Q: The target is 50S ribosomal protein L7/L12 from Candidatus Andersenbacteria, possibly just one domain: MAIDSRTFALIKQRLDEAERNIQFVRQTLDDNKEGESGGIELPETAAALEGERVVEGVFSGQNMIGNDGEEYPVPPNYASKSKLVEGDVLKLTIGTDGSFLYKQISPVERRRVVGTLVVDEDGAFGVKTPEKTFKLLLASVTFYRAQEGDEMTILLPVNGDAQWGAVENVIHH
The starting binder is a nanobody, numbered sequentially along its chain: QVQLQESGGGLVQAGGSLRLSCAASGSISSSTVMGWYRQAPGKQREFVAISKGDYEMYAGSVKGRFTISRDNAKNTVYLQMNSLEPEDTAVYYCNVRRGSDSYWGQGTQVTVSA

This is the structural model for those sequences.
């Protein structure tokens, strides 16, 4: 059965995209910075690839809200290991292969609060503090190998009504 | 999409043991979070245990009595429940998390008689 030229081009495009995704995952795994993703660093002298997109945005606790009005997923392990805080400004580079590279470019001023790890009925994790219960990324809980009832130090923005806390460390008994 | 089948529930006397199983459709990796929750009559559903790779977390009320384990080759998570008490009576739900997606089983009844 012959494949028409349009269908052939589409199949080839999908294969190329898959190959780039595999390479992205492999480089992320080989990254000595520890994380599922933090992105692939480009050489400092490299010009932007043709068709590459750059979006700046604000970390919302799980995602980046771009200045284009769109919401972009932030890899949970990156957010956890980088201790991203609501309001942090991120730069997202979207490669021609659809890959996402995040860099933190303007962190907000942080305050520290101590609280206790709790888990709600839907399996969501939080830190109970005298102020309120702040949400946590699951990746942060598993990275620190925390247990329900552990004491934790979380980072919050100094100003604003944050819903999410970034785990700084776990305080044992 | 992930489909979950729980089994192993039943009636047991206080002090007894029971092992729950939950088979998941599709591939399960060490990065997949699998867990158990329970809901007693008239109460909110509560956390029991989760597993991710070699990491395990337990609710305080079951720590030391319950053990979560998994067999990734069989796409199955287990909950070994020892030293059961009447307050452990509940419907037990399996949960699987992949990224932002959360999948729940139909539940299996565990009843612990005095």
């Amino acid at each position: 059965m012959a494949i028409d030229s349009r269908t052939f081009a589409l199949i080839k495009q999908r294969l190329d995209e898959a190959e780039r995704n595999i390479q992205f995952v492999r480089q992320t795994l080989d990254d000595n910075k520890e994380g599922e993703s933090g992105g692939i660093e480009l050489p400092e002298t490299a010009a932007a690839l043709e068709g590459e997109r750059v979006v700046e945005g604000v970390f919302s606790g799980q995602n980046m809200i771009g200045n284009d009005g769109e919401e972009y997923p932030v890899p949970p392990n990156y957010a956890s290991k980088s201790k991203l805080v609501e309001g942090d400004v991120l730069k997202l580079t979207i490669g021609t292969d659809g890959s996402f590279l995040y860099k933190q470019i303007s962190p907000v001023e942080r305050r520290r609060v101590v609280g206790t790890l709790v888990v709600d009925e839907d399996g969501a994790f939080g830190v109970k503090t005298p102020e309120k219960t702040f949400k946590l990324l699951l990746a942060s809980v598993t990275f620190y190998r925390a247990q329900e009832g552990d004491e934790m130090t979380i980072l919050l923005p100094v100003n604003g009504d944050a819903q999410w806390g970034a785990v700084e460390n776990v305080i044992h008994h | 999409q992930v489909q979950l089948q729980e089994s192993g529930g039943g009636l047991v006397q206080a002090g007894g043991s029971l092992r729950l199983s939950c088979a998941a459709s599709g591939s399960i990796s060490s990065s997949t979070v699998m867990g158990w929750y329970r809901q007693a009559p008239g109460k909110q559903r509560e956390f029991v245990a989760i597993s991710k790779g070699d990491y395990e977390m337990y609710a305080g009320s079951v720590k030391g009595r319950f053990t979560i384990s998994r067999d990734n080759a069989k796409n199955t998570v287990y909950l070994q429940m020892n030293s059961l008490e009447p307050e452990d009576t509940a419907v037990y739900y399996c949960n699987v998390r992949r990224g932002s997606d959360s999948y729940w089983g139909q539940g299996t009844q565990v009843t612990v008689s005095a």
Which site are we discussing?

A: It spans the target's strand residues L117, V119, D120 and G123 to F125, helical L138, V141 and T142, and loop residues E121, D122 and R145 to E148. The starting nanobody, our initial baseline, has no reliable pose. All structures and outcomes here are computed, not measured.

Q: Is there any binding benefit from E to Q at position 56 with A to E at position 59, in the binder's CDR2?

A: None, the pair is a predicted liability. It shifts a negative charge along the loop, but neither design docks convincingly, so contacts cannot explain the loss.

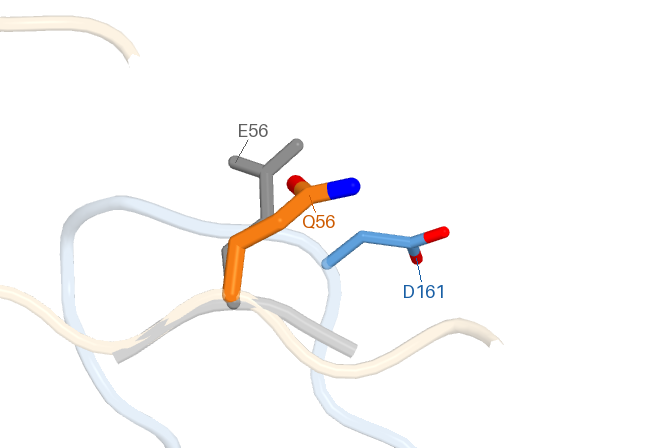
E to Q at position 56, superposed near target D161, with the old side chain gray, the new one orange and target residues blue. These views use one predicted model apiece and draw its polar contacts as dashes; some don't hold up in repeat predictions, and the text doesn't count them.

Q: Should I expect Y to D at position 55, also in CDR2, to leave binding intact or change it?

A: Expect a change for the worse. An aromatic ring gives way to a small acid, with no dependable pose to interpret.

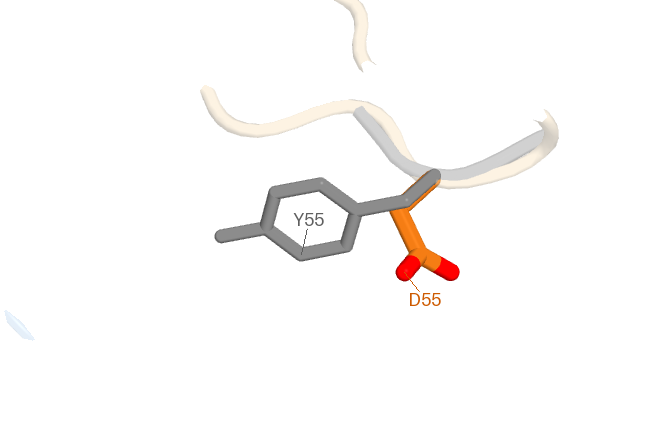
Y to D at position 55, superposed, with no target residue close enough to draw.

Q: Does Y to R at position 58 with A to D at position 59 make a better binder?

A: No, a poorer one is predicted. CDR2 gains two charges, the pose stays uncertain, and neither mutation can be singled out.

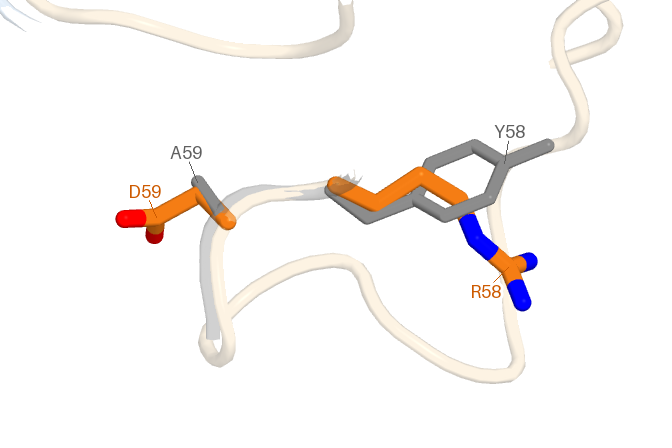
Y to R at position 58 and A to D at position 59, superposed, with no target residue in range.

Q: Is the candidate with only A to E at position 59 worse than the baseline?

A: Yes, it is modelled as worse. This acid hurts even without the change at 56, though no trustworthy contacts show why.

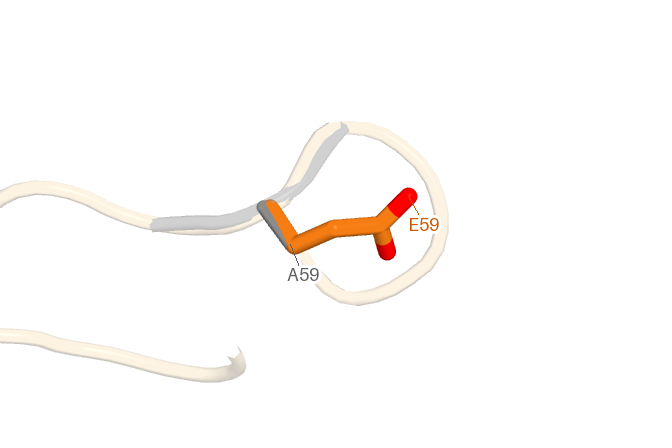
A to E at position 59, superposed, with no target residue in range.

Q: Any benefit from M to R at position 57, in CDR2?

A: None, it is a computed liability. A hydrophobic side chain becomes charged, and the placement remains unresolved.

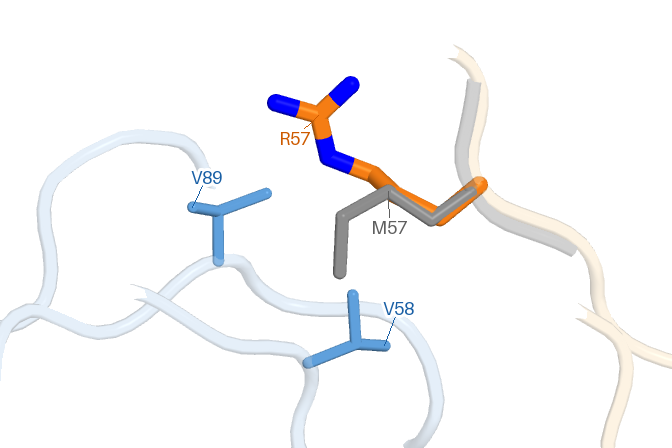
M to R at position 57, superposed near target V58 and V89.

Q: Would K to V at position 52, in CDR2, change binding?

A: Yes, the prediction is far better. The nanobody now takes a definite pose, with V52 lightly touching target L138 and T142. A compact hydrophobic side chain probably suits that helical surface better than a long, charged lysine. This candidate becomes the baseline.

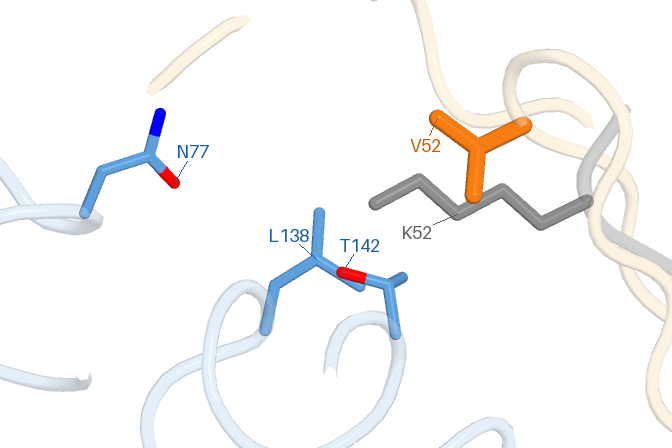
K to V at position 52, with target N77, L138 and T142.

Q: Does R to T at position 97, in CDR3, make a better binder?

A: No, they are predicted to be on par. R97 rests against target G123 and hydrogen bonds to its backbone. T97 loses both interactions, so they appear dispensable here. The baseline keeps R97.

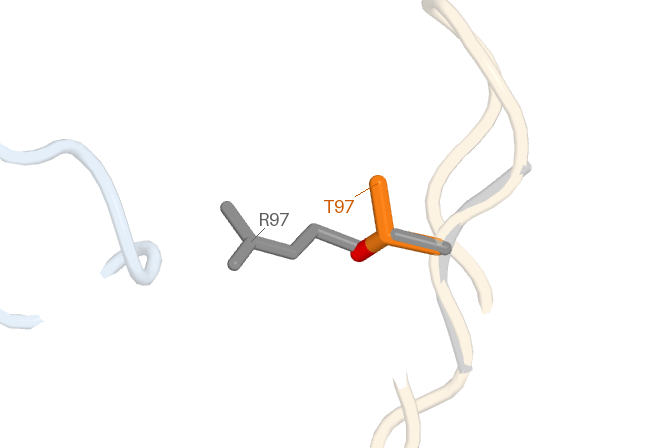
R to T at position 97, superposed, with no target residue in range.

Q: Is S to T at position 29, in CDR1, with D to G at position 101, in CDR3, worse?

A: No, modelled binding is comparable. Neither position holds a steady contact before or after, and neither mutation is kept.

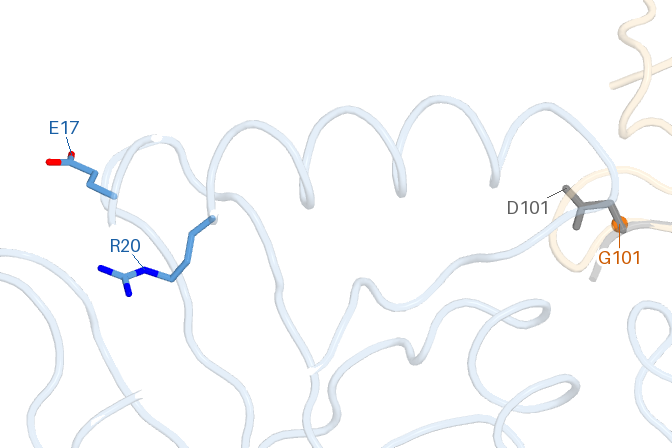
D to G at position 101, with target E17 and R20.

Q: Any benefit from A to V at position 59?

A: No predicted benefit, and no harm. Both side chains only graze target E148, so the extra bulk seems to add little. A59 stays.

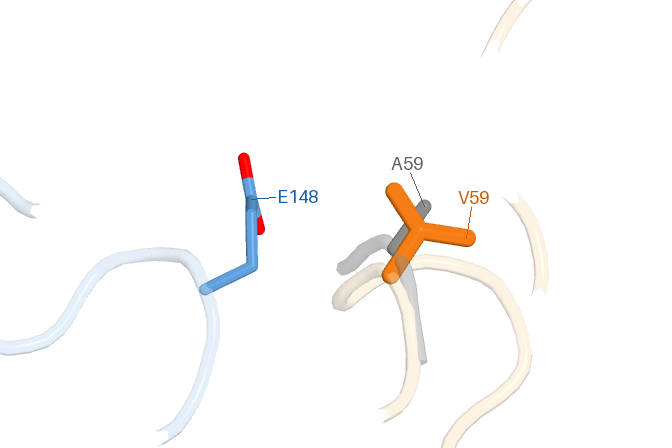
A to V at position 59, with target E148.

Q: On the present baseline, should I expect M to R at position 57 to leave binding intact?

A: Expect it to be far worse. M57 lies against target F125, Q147 and E148, whereas the arginine candidate has no reliable pose. Methionine's flexible, nonpolar chain likely fits beside the F125 ring, where a charge would be costly to bury.

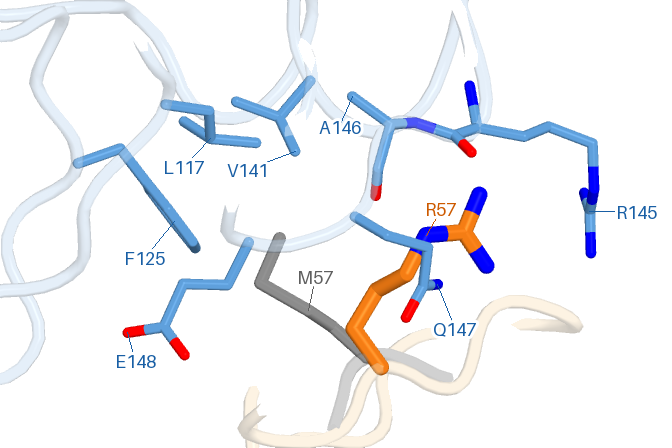
M to R at position 57, superposed among target residues including L117, F125, Q147 and E148.

Q: Does R to Q at position 98 with S to D at position 100, both in CDR3, make a better binder?

A: Yes, it is the better binder by prediction. Neither position contacts the target steadily in either design, so contacts do not explain it. The loop becomes more negative, but the credit cannot be divided. Both mutations enter the baseline.

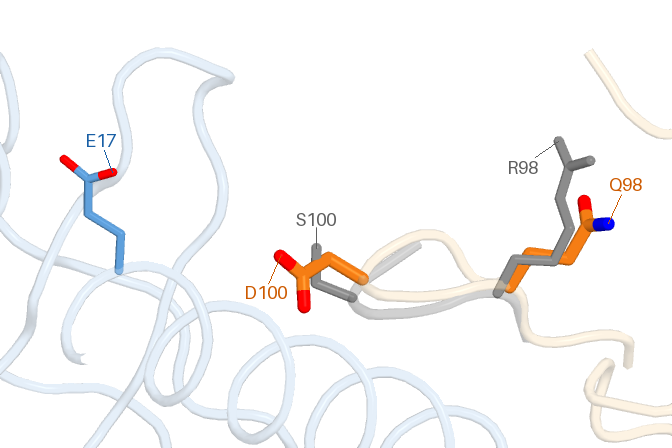
R to Q at position 98 and S to D at position 100, with target E17.

Q: Is Y to R at position 55 with Y to F at position 58 worse?

A: Yes, far worse in the model. Binder Y55 packs against target V141, T142, R145 and A146 and hydrogen bonds to the A146 backbone, while binder Y58 bonds through its own backbone to target Q147. The candidate loses that defined pose. Phenylalanine could keep a backbone bond, so I suspect placing arginine beside target R145, though neither mutation is isolated.

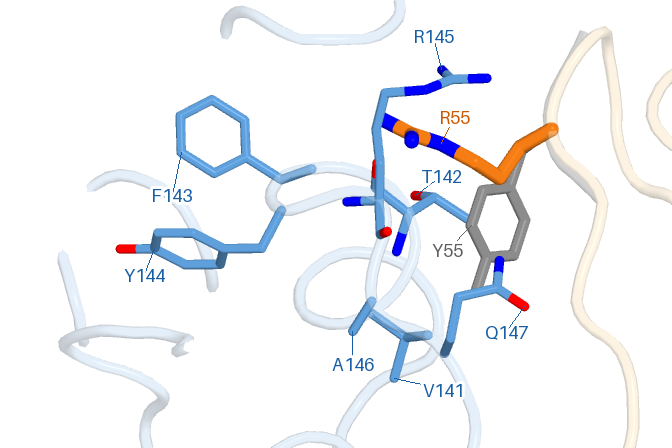
Y to R at position 55, superposed beside target V141 to Q147.

Q: Any benefit from G to E at position 53, in CDR2?

A: Neither benefit nor harm is predicted. Glycine and glutamate alike make no lasting target contact, and the baseline is unchanged.

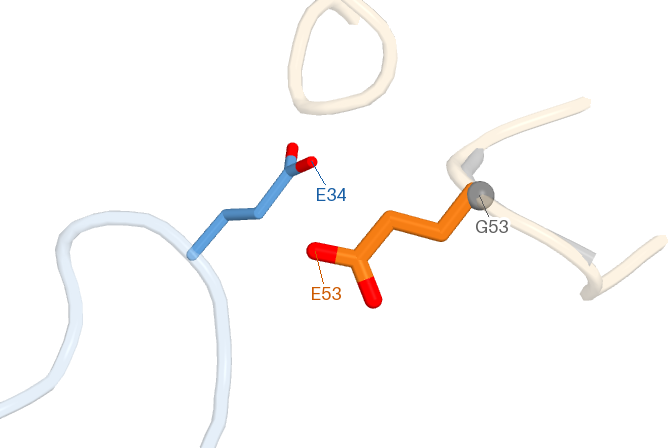
G to E at position 53, with target E34.

Q: Should Y to L at position 55 with R to Q at position 97 leave binding intact or change it?

A: It is expected to stay about the same. L55 still covers target V141, T142 and R145 but loses A146, hydrogen bond included. Q97 preserves the contacts with target G123, and binder V33 gains packing on target L138. Nonpolar bulk may be enough at 55, although the changes could offset each other. Neither is adopted.

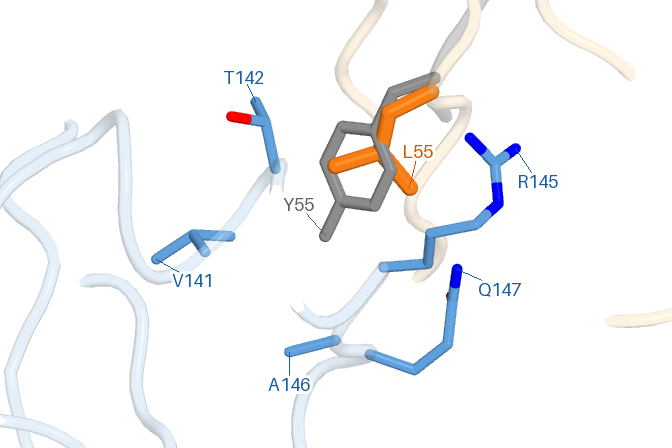
Y to L at position 55, with target V141, T142, R145, A146 and Q147.

Q: Does G to E at position 53 with Y to F at position 55 make a better binder?

A: Yes, the prediction is better. E53 again has no steady contact. F55 keeps the packing on target V141, T142 and R145 while giving up A146 and its hydrogen bond. Since E53 alone is neutral, phenylalanine is the likelier source, perhaps because this patch prefers a wholly nonpolar ring. Both join the baseline.

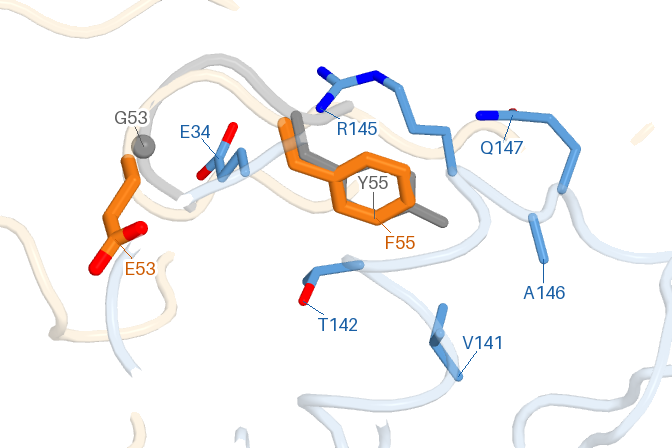
Y to F at position 55 and G to E at position 53, with target residues including E34, V141, T142 and R145.

Q: Is A to N at position 59 with R to N at position 97 worse?

A: Yes, computed binding is worse. N59 turns a glancing touch on target E148 into a hydrogen bond, while N97 loses the bond to target G123. Threonine loses that bond harmlessly, so its absence alone is an unconvincing explanation, and either mutation could be responsible.

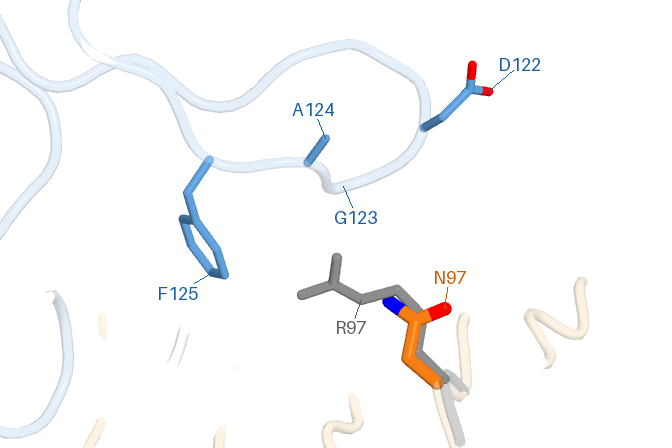
R to N at position 97, with target D122, G123, A124 and F125.

Q: Any benefit from F to H at position 55 with A to Y at position 59?

A: None, it is a large predicted liability. H55 keeps target R145 and hydrogen bonds to the A146 backbone but loses V141 and T142. Y59 packs more fully on target E148 than alanine does, and binder M57 gains target L117. The lost helix packing plausibly outweighs these gains, though the tyrosine may also contribute.

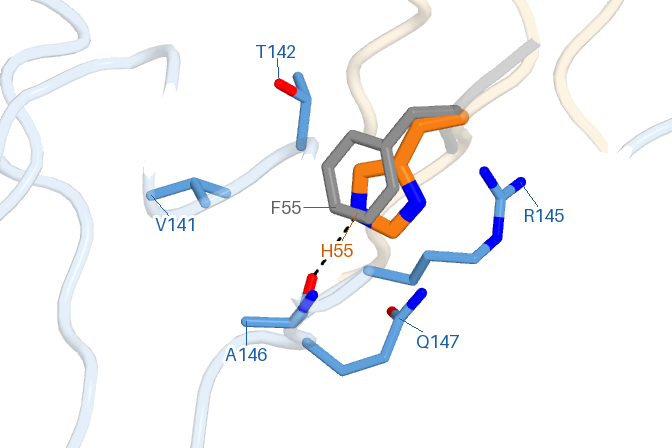
F to H at position 55, superposed with target V141, T142, R145, A146 and Q147.

Q: Which design comes out best overall?

A: The one carrying V52, E53, F55, Q98 and D100, which has a confidently modelled interface and is predicted to bind far better than the start: QVQLQESGGGLVQAGGSLRLSCAASGSISSSTVMGWYRQAPGKQREFVAISVEDFEMYAGSVKGRFTISRDNAKNTVYLQMNSLEPEDTAVYYCNVRQGDDSYWGQGTQVTVSA

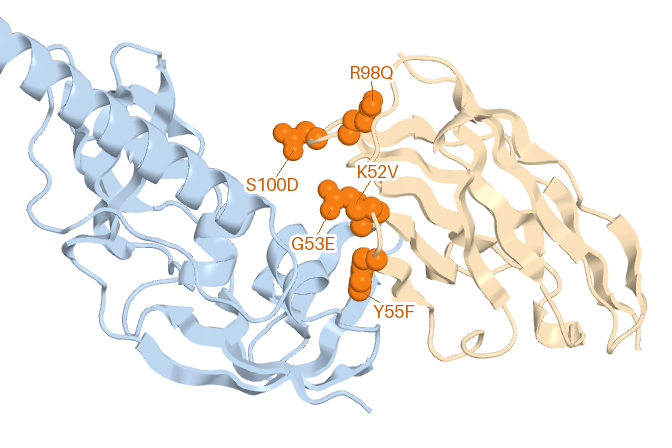
The final complex, with the target pale blue, the binder pale orange and side chains that differ from the start as orange spheres.

Q: What does this target want from a binder?

A: The predictions favor nonpolar side chains in CDR2: a compact V52 against target L138, F55 across target V141, T142 and R145, and I50 and M57 on target F125. Polar contacts surround them. Binder D54 forms a salt bridge with target R145, and the backbones of binder E56, Y58 and G60 hydrogen bond to target Q147 and E148.

The framework contributes too, though these positions are untested: binder R45 pairs with target D122, W104 packs on that same residue, Y37 on target G123, and F47 on target V119 and E148.

The predictions also favor Q98 and D100 together, for unclear reasons, and tolerate alanine or valine at 59. They argue against lysine at 52, arginine at 57 and glutamate at 59. Charged or strongly polar residues at 55 also fare poorly, though mostly alongside other mutations. Here, preserving hydrophobic packing appears to matter more than adding a hydrogen bond.